A protein surface that mixes exposed hydrocarbon with charged groups poses a double problem: a partner must cover the nonpolar parts while repaying any polar group it deprives of water. The site considered here, on JNK pathway associated phosphatase from Pecora, is such a surface, built from several loops and the helices beside them. The partner is a helical minibinder of 91 residues. All structures and binding outcomes described here come from computation rather than measurement.

Target sequence: MGNGMSQILPGLYIGNFKDARDAEQLSENKVTHILSVHDSARPMLQGVKYLCIPAADSPSQNLTRHFKESIKFIHECRLQGEGCLVHCLAGVSRSVTLVVAYIMTVTNFGWEDALHTVRAGRSCANPNLGFQRQLQEFEELQVHQFRQWLQEEYGESPLQDAEEARTILAEPGILKSWPFLRRP

Starting binder sequence: QREEREERYRQRFEARLARYRQRLRAKIRRLFAEFGDEELEERQIRRHERLINDHLGLEDENPDYEELDERIDDLFDILEELVEVEAEEAQ

Predicted structure:
Amino acid sequence: MGNGMSQILPGLYIGNFKDARDAEQLSENKVTHILSVHDSARPMLQGVKYLCIPAADSPSQNLTRHFKESIKFIHECRLQGEGCLVHCLAGVSRSVTLVVAYIMTVTNFGWEDALHTVRAGRSCANPNLGFQRQLQEFEELQVHQFRQWLQEEYGESPLQDAEEARTILAEPGILKSWPFLRRP
Amino acid sequence: QREEREERYRQRFEARLARYRQRLRAKIRRLFAEFGDEELEERQIRRHERLINDHLGLEDENPDYEELDERIDDLFDILEELVEVEAEEAQ
Repeated sequence: MGNGMSQILPGLYIGNFKDARDAEQLSENKVTHILSVHDSARPMLQGVKYLCIPAADSPSQNLTRHFKESIKFIHECRLQGEGCLVHCLAGVSRSVTLVVAYIMTVTNFGWEDALHTVRAGRSCANPNLGFQRQLQEFEELQVHQFRQWLQEEYGESPLQDAEEARTILAEPGILKSWPFLRRP
Repeated sequence: QREEREERYRQRFEARLARYRQRLRAKIRRLFAEFGDEELEERQIRRHERLINDHLGLEDENPDYEELDERIDDLFDILEELVEVEAEEAQ
């Protein structure tokens, strides 16, 4: 966890509750959009655009219903060349889940490769098991429709996210550390 | 040796967790006492206990106490700031 938000892709950050209130970091990273996903999510800073999703870090919490609005919020920010912070309380499960779904939509990655992309920038990323099942279900049932929707809504992205994410995954040692997949 | 190492990590983690819980409760009581609303204070204590349990996975059958011990300081730094923010907003 430590101090500081983590860059996952250009213009896309994950952090904890303290990062979302850290004006110096927000300014340094040109963050103009904050996606807040935790049980008390609400706008907190002036001059920043918010998407607030009240949500628990519980396997029974449905995050899938929020994927489309989250992806739209993130993508529109990044297309403007600005920074989007996606945060929850600890920055390890809820916010990670939304960002993984985003990466799956802007690339052709499955949920595991998308999660590995997040973990390359933020090693503590570890969605709870219910969220992992929701990401697997999203991959199986919905992600192709979301990719088509994104293409239809915004056209071809100038961001080259698939290429960037492949470069990240190709770094030596990135796949040796896989703690999120350890199950009893 | 492995069993003794795991028990040592569990004991260390549980002792630190108990101290952190006590500190956070005292902070909640101090910051929310001025509102004169005992039910609000108790709701905040229950809410933060739920956040602790959920984020540490304390109801899991086989916790990794070494991993939990490594994360607990940062979690409680975050929770203390959350309490301060929520108390300010309640004014």

At the outset, the binder's second helix brings R47 to target D39 and S40, and L51 to target L89. Its third helix runs from target M1 past N16, F17, K18 and R21 to R42. Each step alters the parent, meaning the best design so far, and is judged against it.

The first step, R71Y, is predicted to improve binding. The arginine, on the third helix, lies against target M1, whereas the tyrosine grazes target A90 and V92. An aromatic ring plausibly suits these nonpolar neighbors better than a charged group does, though the new contacts are light. Y71 is carried forward.

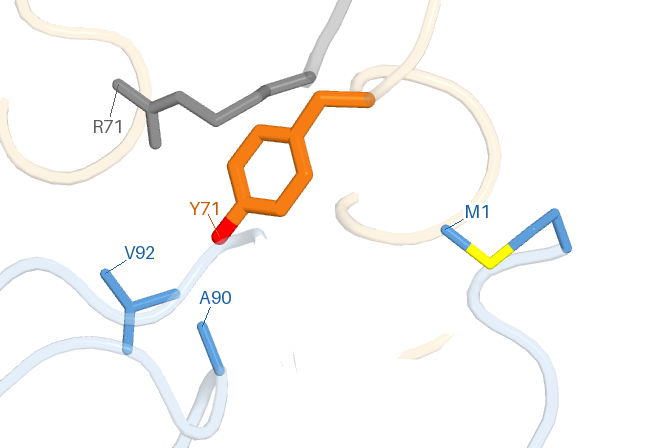
R71Y beside target M1, A90 and V92, with the old side chain in gray, the new one in orange and target residues in blue. Each close-up shows one of several predicted models, with close polar atoms joined by dashes; the description keeps to bonds found in a majority of the models.

P63W with D77W is computed to be strongly unfavorable. In the parent, loop residue P63 has no lasting contact with the target, and D77 on the third helix just reaches target K18. The variant cannot be placed reliably on the target. Added bulk, a loosened loop or the loss of an acid near the lysine could each be responsible.

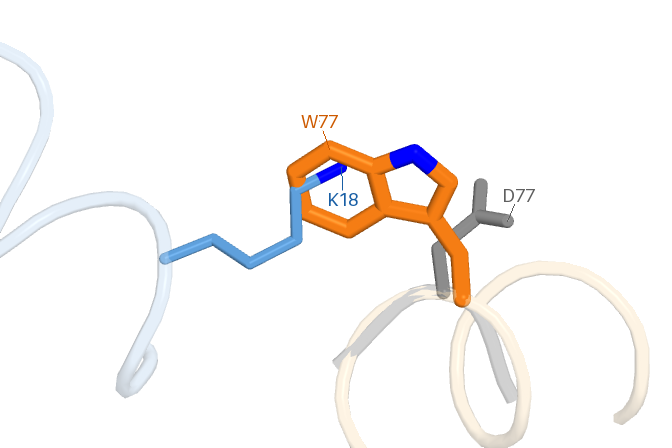
D77W near target K18, with the variant laid onto the parent's pose.

With H55L, predicted affinity is much lower. The histidine, on the second helix, rests against target L89, but the leucine only brushes target D57, A90 and R94. Binder L82 now reaches L89 and binder D74 hydrogen-bonds to the backbone of target G2, yet these gains evidently fall short. The parent stands.

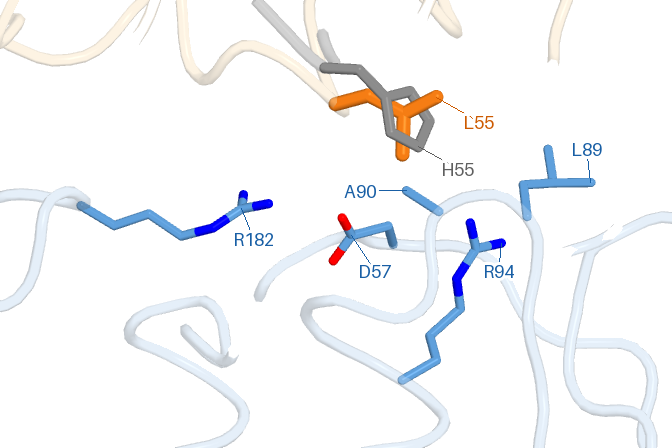
H55L with target D57, L89, A90, R94 and R182.

H55L together with E67L is predicted to be advantageous. This time L55 keeps the histidine's contact with target L89, a natural pairing of aliphatic groups. Binder L82 also meets L89 as I78 leaves it, while D54 gains target D57 and Y71 gains target C124. Only E67L separates this variant from the last, yet neither residue at 67 steadily touches the target. Its effect is presumably indirect, perhaps on how the helices sit together. Both changes are kept.

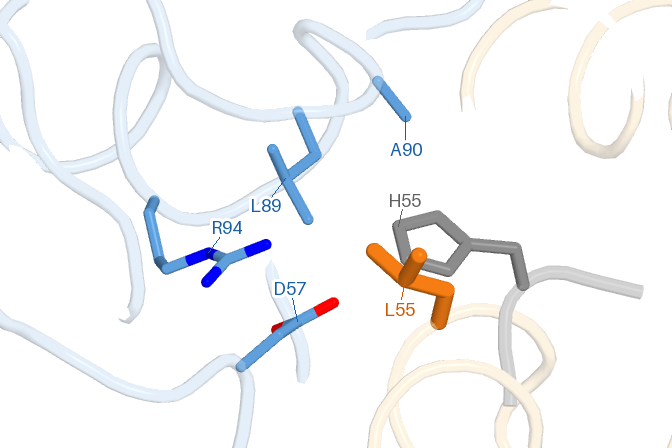
H55L, made alongside E67L, with target D57, L89, A90 and R94.

L75D is predicted to impair binding. The leucine, on the third helix, lightly touches target M1 and A90, and the aspartate holds neither. Binder I78 regains L89, but the contacts just acquired by D54 and Y71 disappear, as does that of L55 with L89. A carboxylate is probably costly to place in these nonpolar surroundings, so L75 stays.

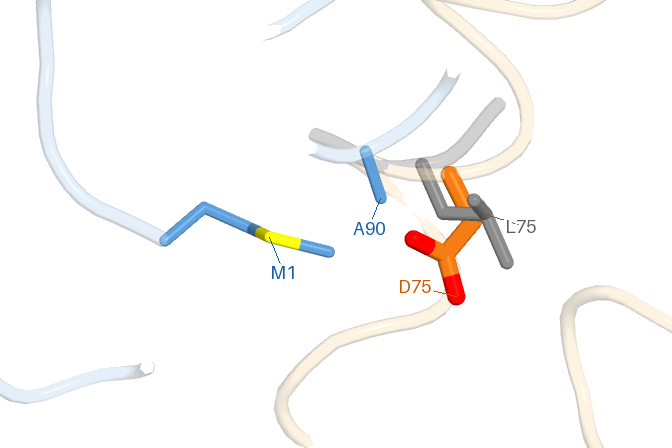
L75D with target M1 and A90.

The pair E6Q and L51Q is predicted to be tolerated, with no clear gain. Position 6, on the first helix, makes no regular target contact in either form. Q51 lies against target L89 as the leucine does, presumably through its methylene groups, although binder L55 loses that contact. Neither change is adopted.

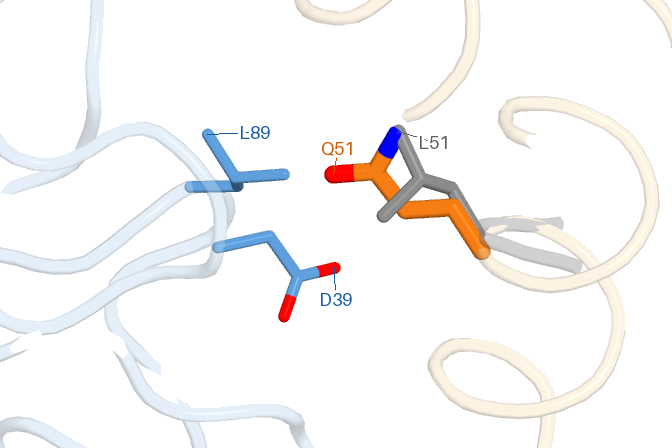
L51Q with target D39 and L89.

Predicted affinity is lower when L51N, D60N, L75F and L82H are made together. The binder shifts on the target. N51 trades contact with L89 for a hydrogen bond to target D39, and L55 moves from L89 to D57, while I78 picks up L89. N60 loses a faint contact with target R182, F75 only skims M1 and A90, and H82 adds target H38 to F17 and L89. A more polar covering over L89 may be the cost, but no single change can be blamed, and all are dropped.

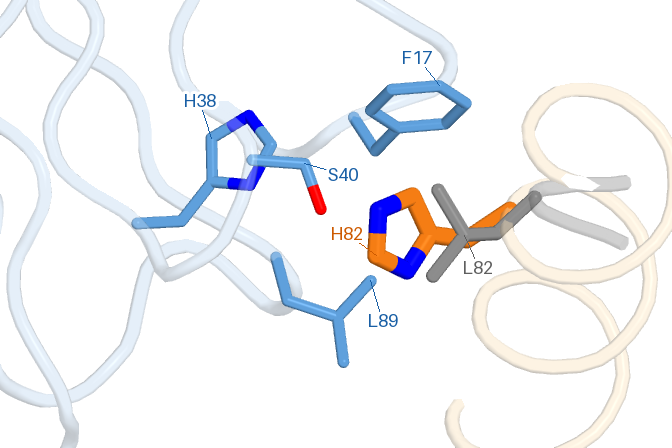
L82H with target F17, H38, S40 and L89.

D77N is predicted to be severely damaging. The aspartate's light contact with target K18 is absent with asparagine. Because the amide is nearly the same size as the acid, the likely cause is the lost negative charge, which can attract a lysine even without close contact. This reading also fits the earlier variant containing D77W. The aspartate remains.

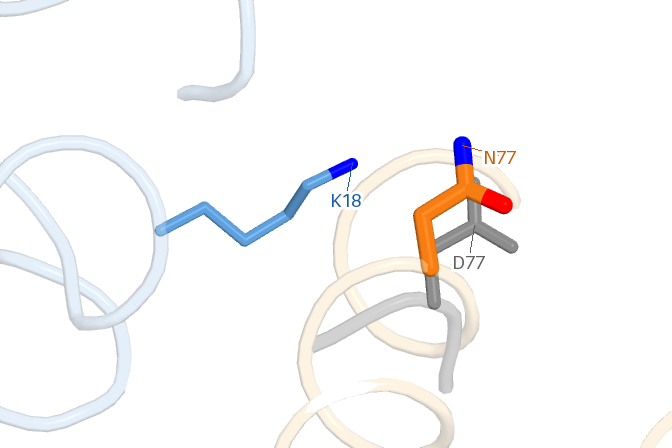
D77N with target K18.

E89D leaves predicted binding essentially unchanged. At the far end of the third helix, either acid forms a salt bridge with target R42, whose long, flexible side chain can probably absorb the difference of one methylene. The parent retains E89.

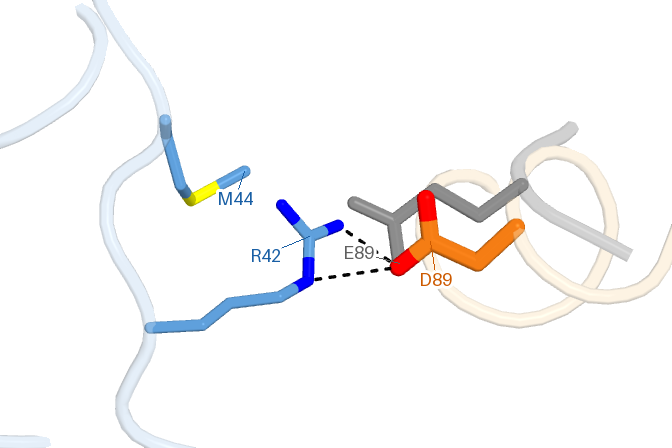
E89D with target R42 and M44.

The combination of D60E, D64N, E70A and E81D is computed to be favorable. In the binder's loop, position 60 exchanges a glancing contact with target R182 for one with N128, and N64 newly brushes target F180. Position 70 remains without a steady partner. D81 preserves the glutamate's contact with target K18 and its salt bridge to R21. These small differences do not explain the gain or single out a cause. All four changes enter the parent.

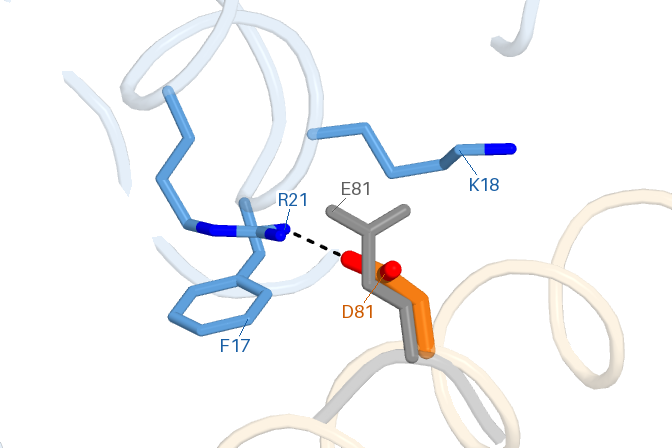
E81D with target F17, K18 and R21.

R47L with I78T is predicted to impair binding greatly. The arginine's hydrogen bond to target S40 is lost, and the leucine finds no replacement contact. Position 78 moves from target N16 to F17 on becoming threonine, and binder Y71 and D74 both release target M1. Removing a hydrogen-bond donor and shrinking a central nonpolar side chain could both contribute. Neither change is kept.

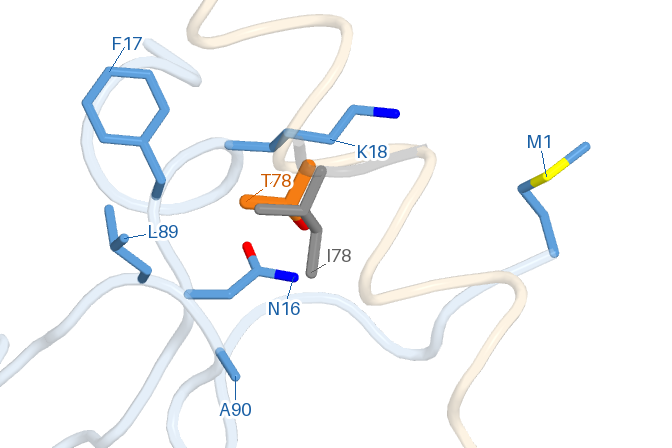
I78T with target M1, N16, F17, K18, L89 and A90.

For N53V, predicted affinity is far lower. N53, on the second helix, has no persistent target contact, yet the variant yields no trustworthy bound arrangement. The contacts offer no explanation. Valine's branching near the backbone may disturb the helix, and the asparagine is retained.

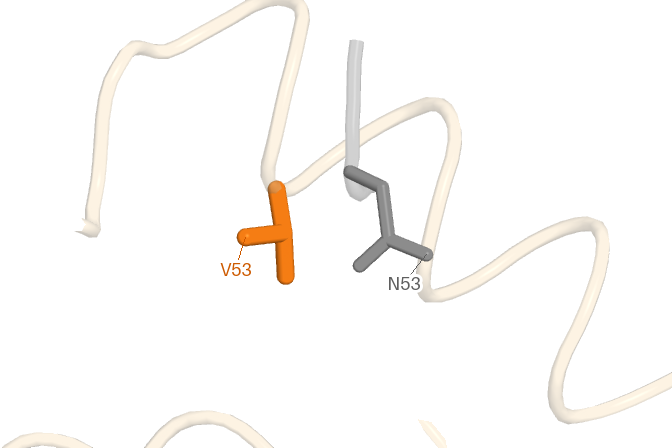
N53V laid onto the parent's pose, with no target residue close enough to be drawn.

R47F is computed to be highly unfavorable. The parent's arginine hydrogen-bonds to target S40, whereas the variant's position on the target is uncertain. Phenylalanine, like leucine, can neither donate that bond nor complement the nearby acid, target D39. Both results suggest that this spot needs polar, probably cationic, chemistry, and R47 stays.

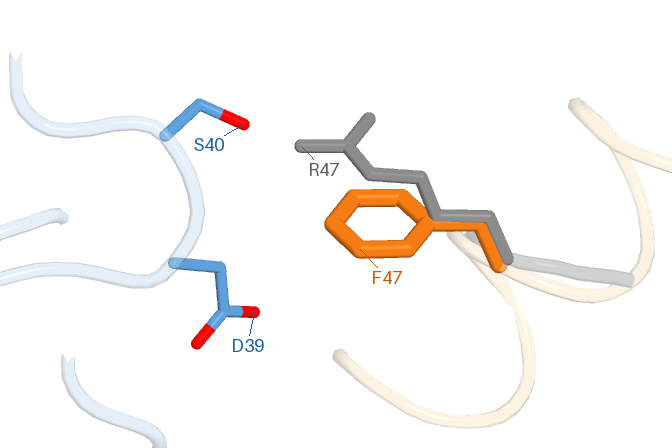
R47F near target D39 and S40, with the variant laid onto the parent's pose.

V85W is predicted to be roughly neutral. On the third helix, the valine touches target F17, and the tryptophan extends this to R21, R42 and M44. Binder D77 gains K18, I78 gains L89, and D81 moves from K18 to F17. The broader coverage brings no clear benefit, perhaps because the ring partly shields charged groups from water. The valine is kept.

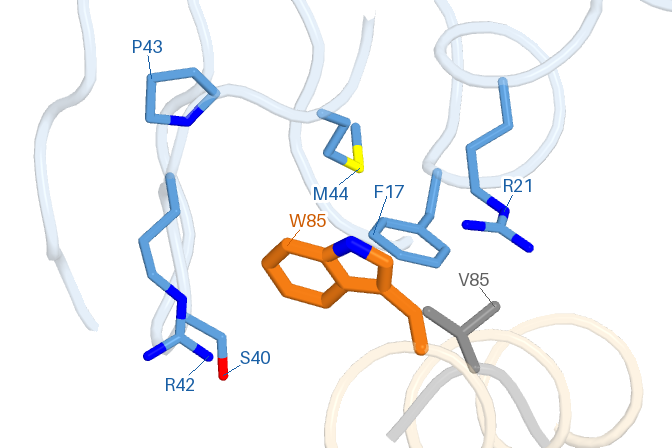
V85W with target F17, R21, S40, R42, P43 and M44.

D54N is predicted to be damaging. The amide, on the second helix, sits more closely against target D57 than the aspartate does, but binder L51 loses contact with target D39 and L89. Removing an acid beside another acid might seem helpful, yet any relief appears to be outweighed by poorer seating of the helix. The change is discarded.

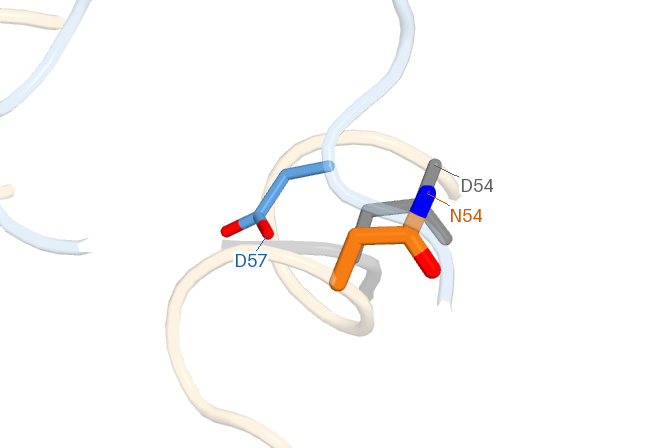
D54N with target D57.

L75I is predicted to improve binding. Where leucine only skims target M1 and A90, isoleucine settles against M1. Binder I78 gains target L89 and A90, and R47 recovers its starting salt bridge with D39 as L51 withdraws from that residue. Moving the branch point while keeping the hydrocarbon character seems to let both helices fit more closely. I75 is adopted.

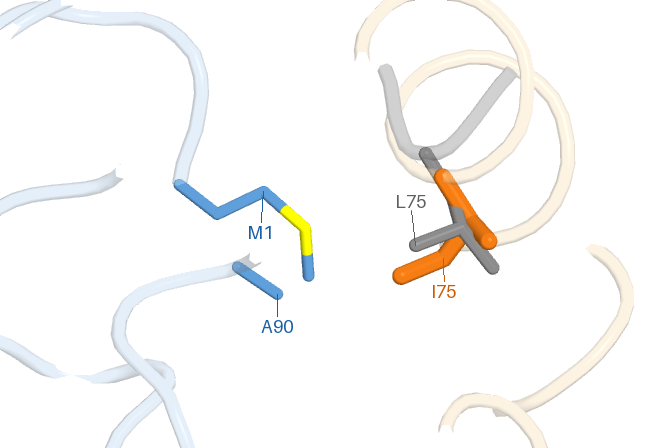
L75I with target M1 and A90.

This variant is the best overall, with a confidently modelled interface and much higher predicted affinity than the start. It carries H55L, D60E, D64N, E67L, E70A, R71Y, L75I and E81D.

Final binder sequence: QREEREERYRQRFEARLARYRQRLRAKIRRLFAEFGDEELEERQIRRHERLINDLLGLEEENPNYELLDAYIDDIFDILEDLVEVEAEEAQ

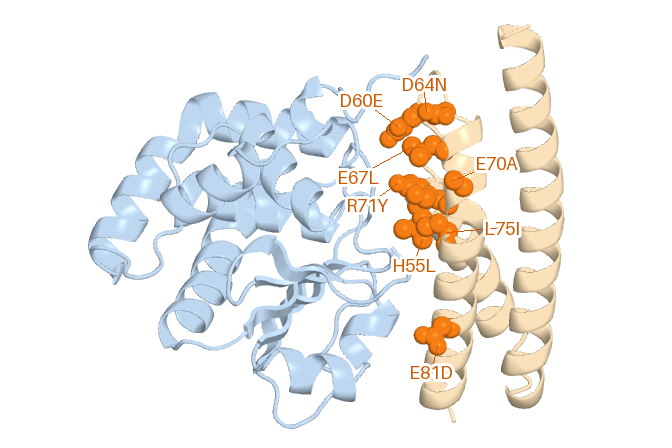
The final complex, with the target in pale blue, the binder in pale orange and the side chains that differ from the start as orange spheres.

The predictions favor a nonpolar center with matched charges around it. Binder L51, L55, I78 and L82 cover target L89, with L55 favored only in the company of L67, and with glutamine tolerated at 51. Y71 and the compact, aliphatic I75 lie against target M1, while L82 and V85 cover F17. Around them, the predictions favor arginine at 47 for target D39 and S40, aspartate at 77 for K18, and acids of either length at 81 and 89 for R21 and R42. They argue against nonpolar replacements for R47, neutralizing D77 or D54, an acid at 75 and valine at 53, and they offer no clear reward for extra bulk at 85.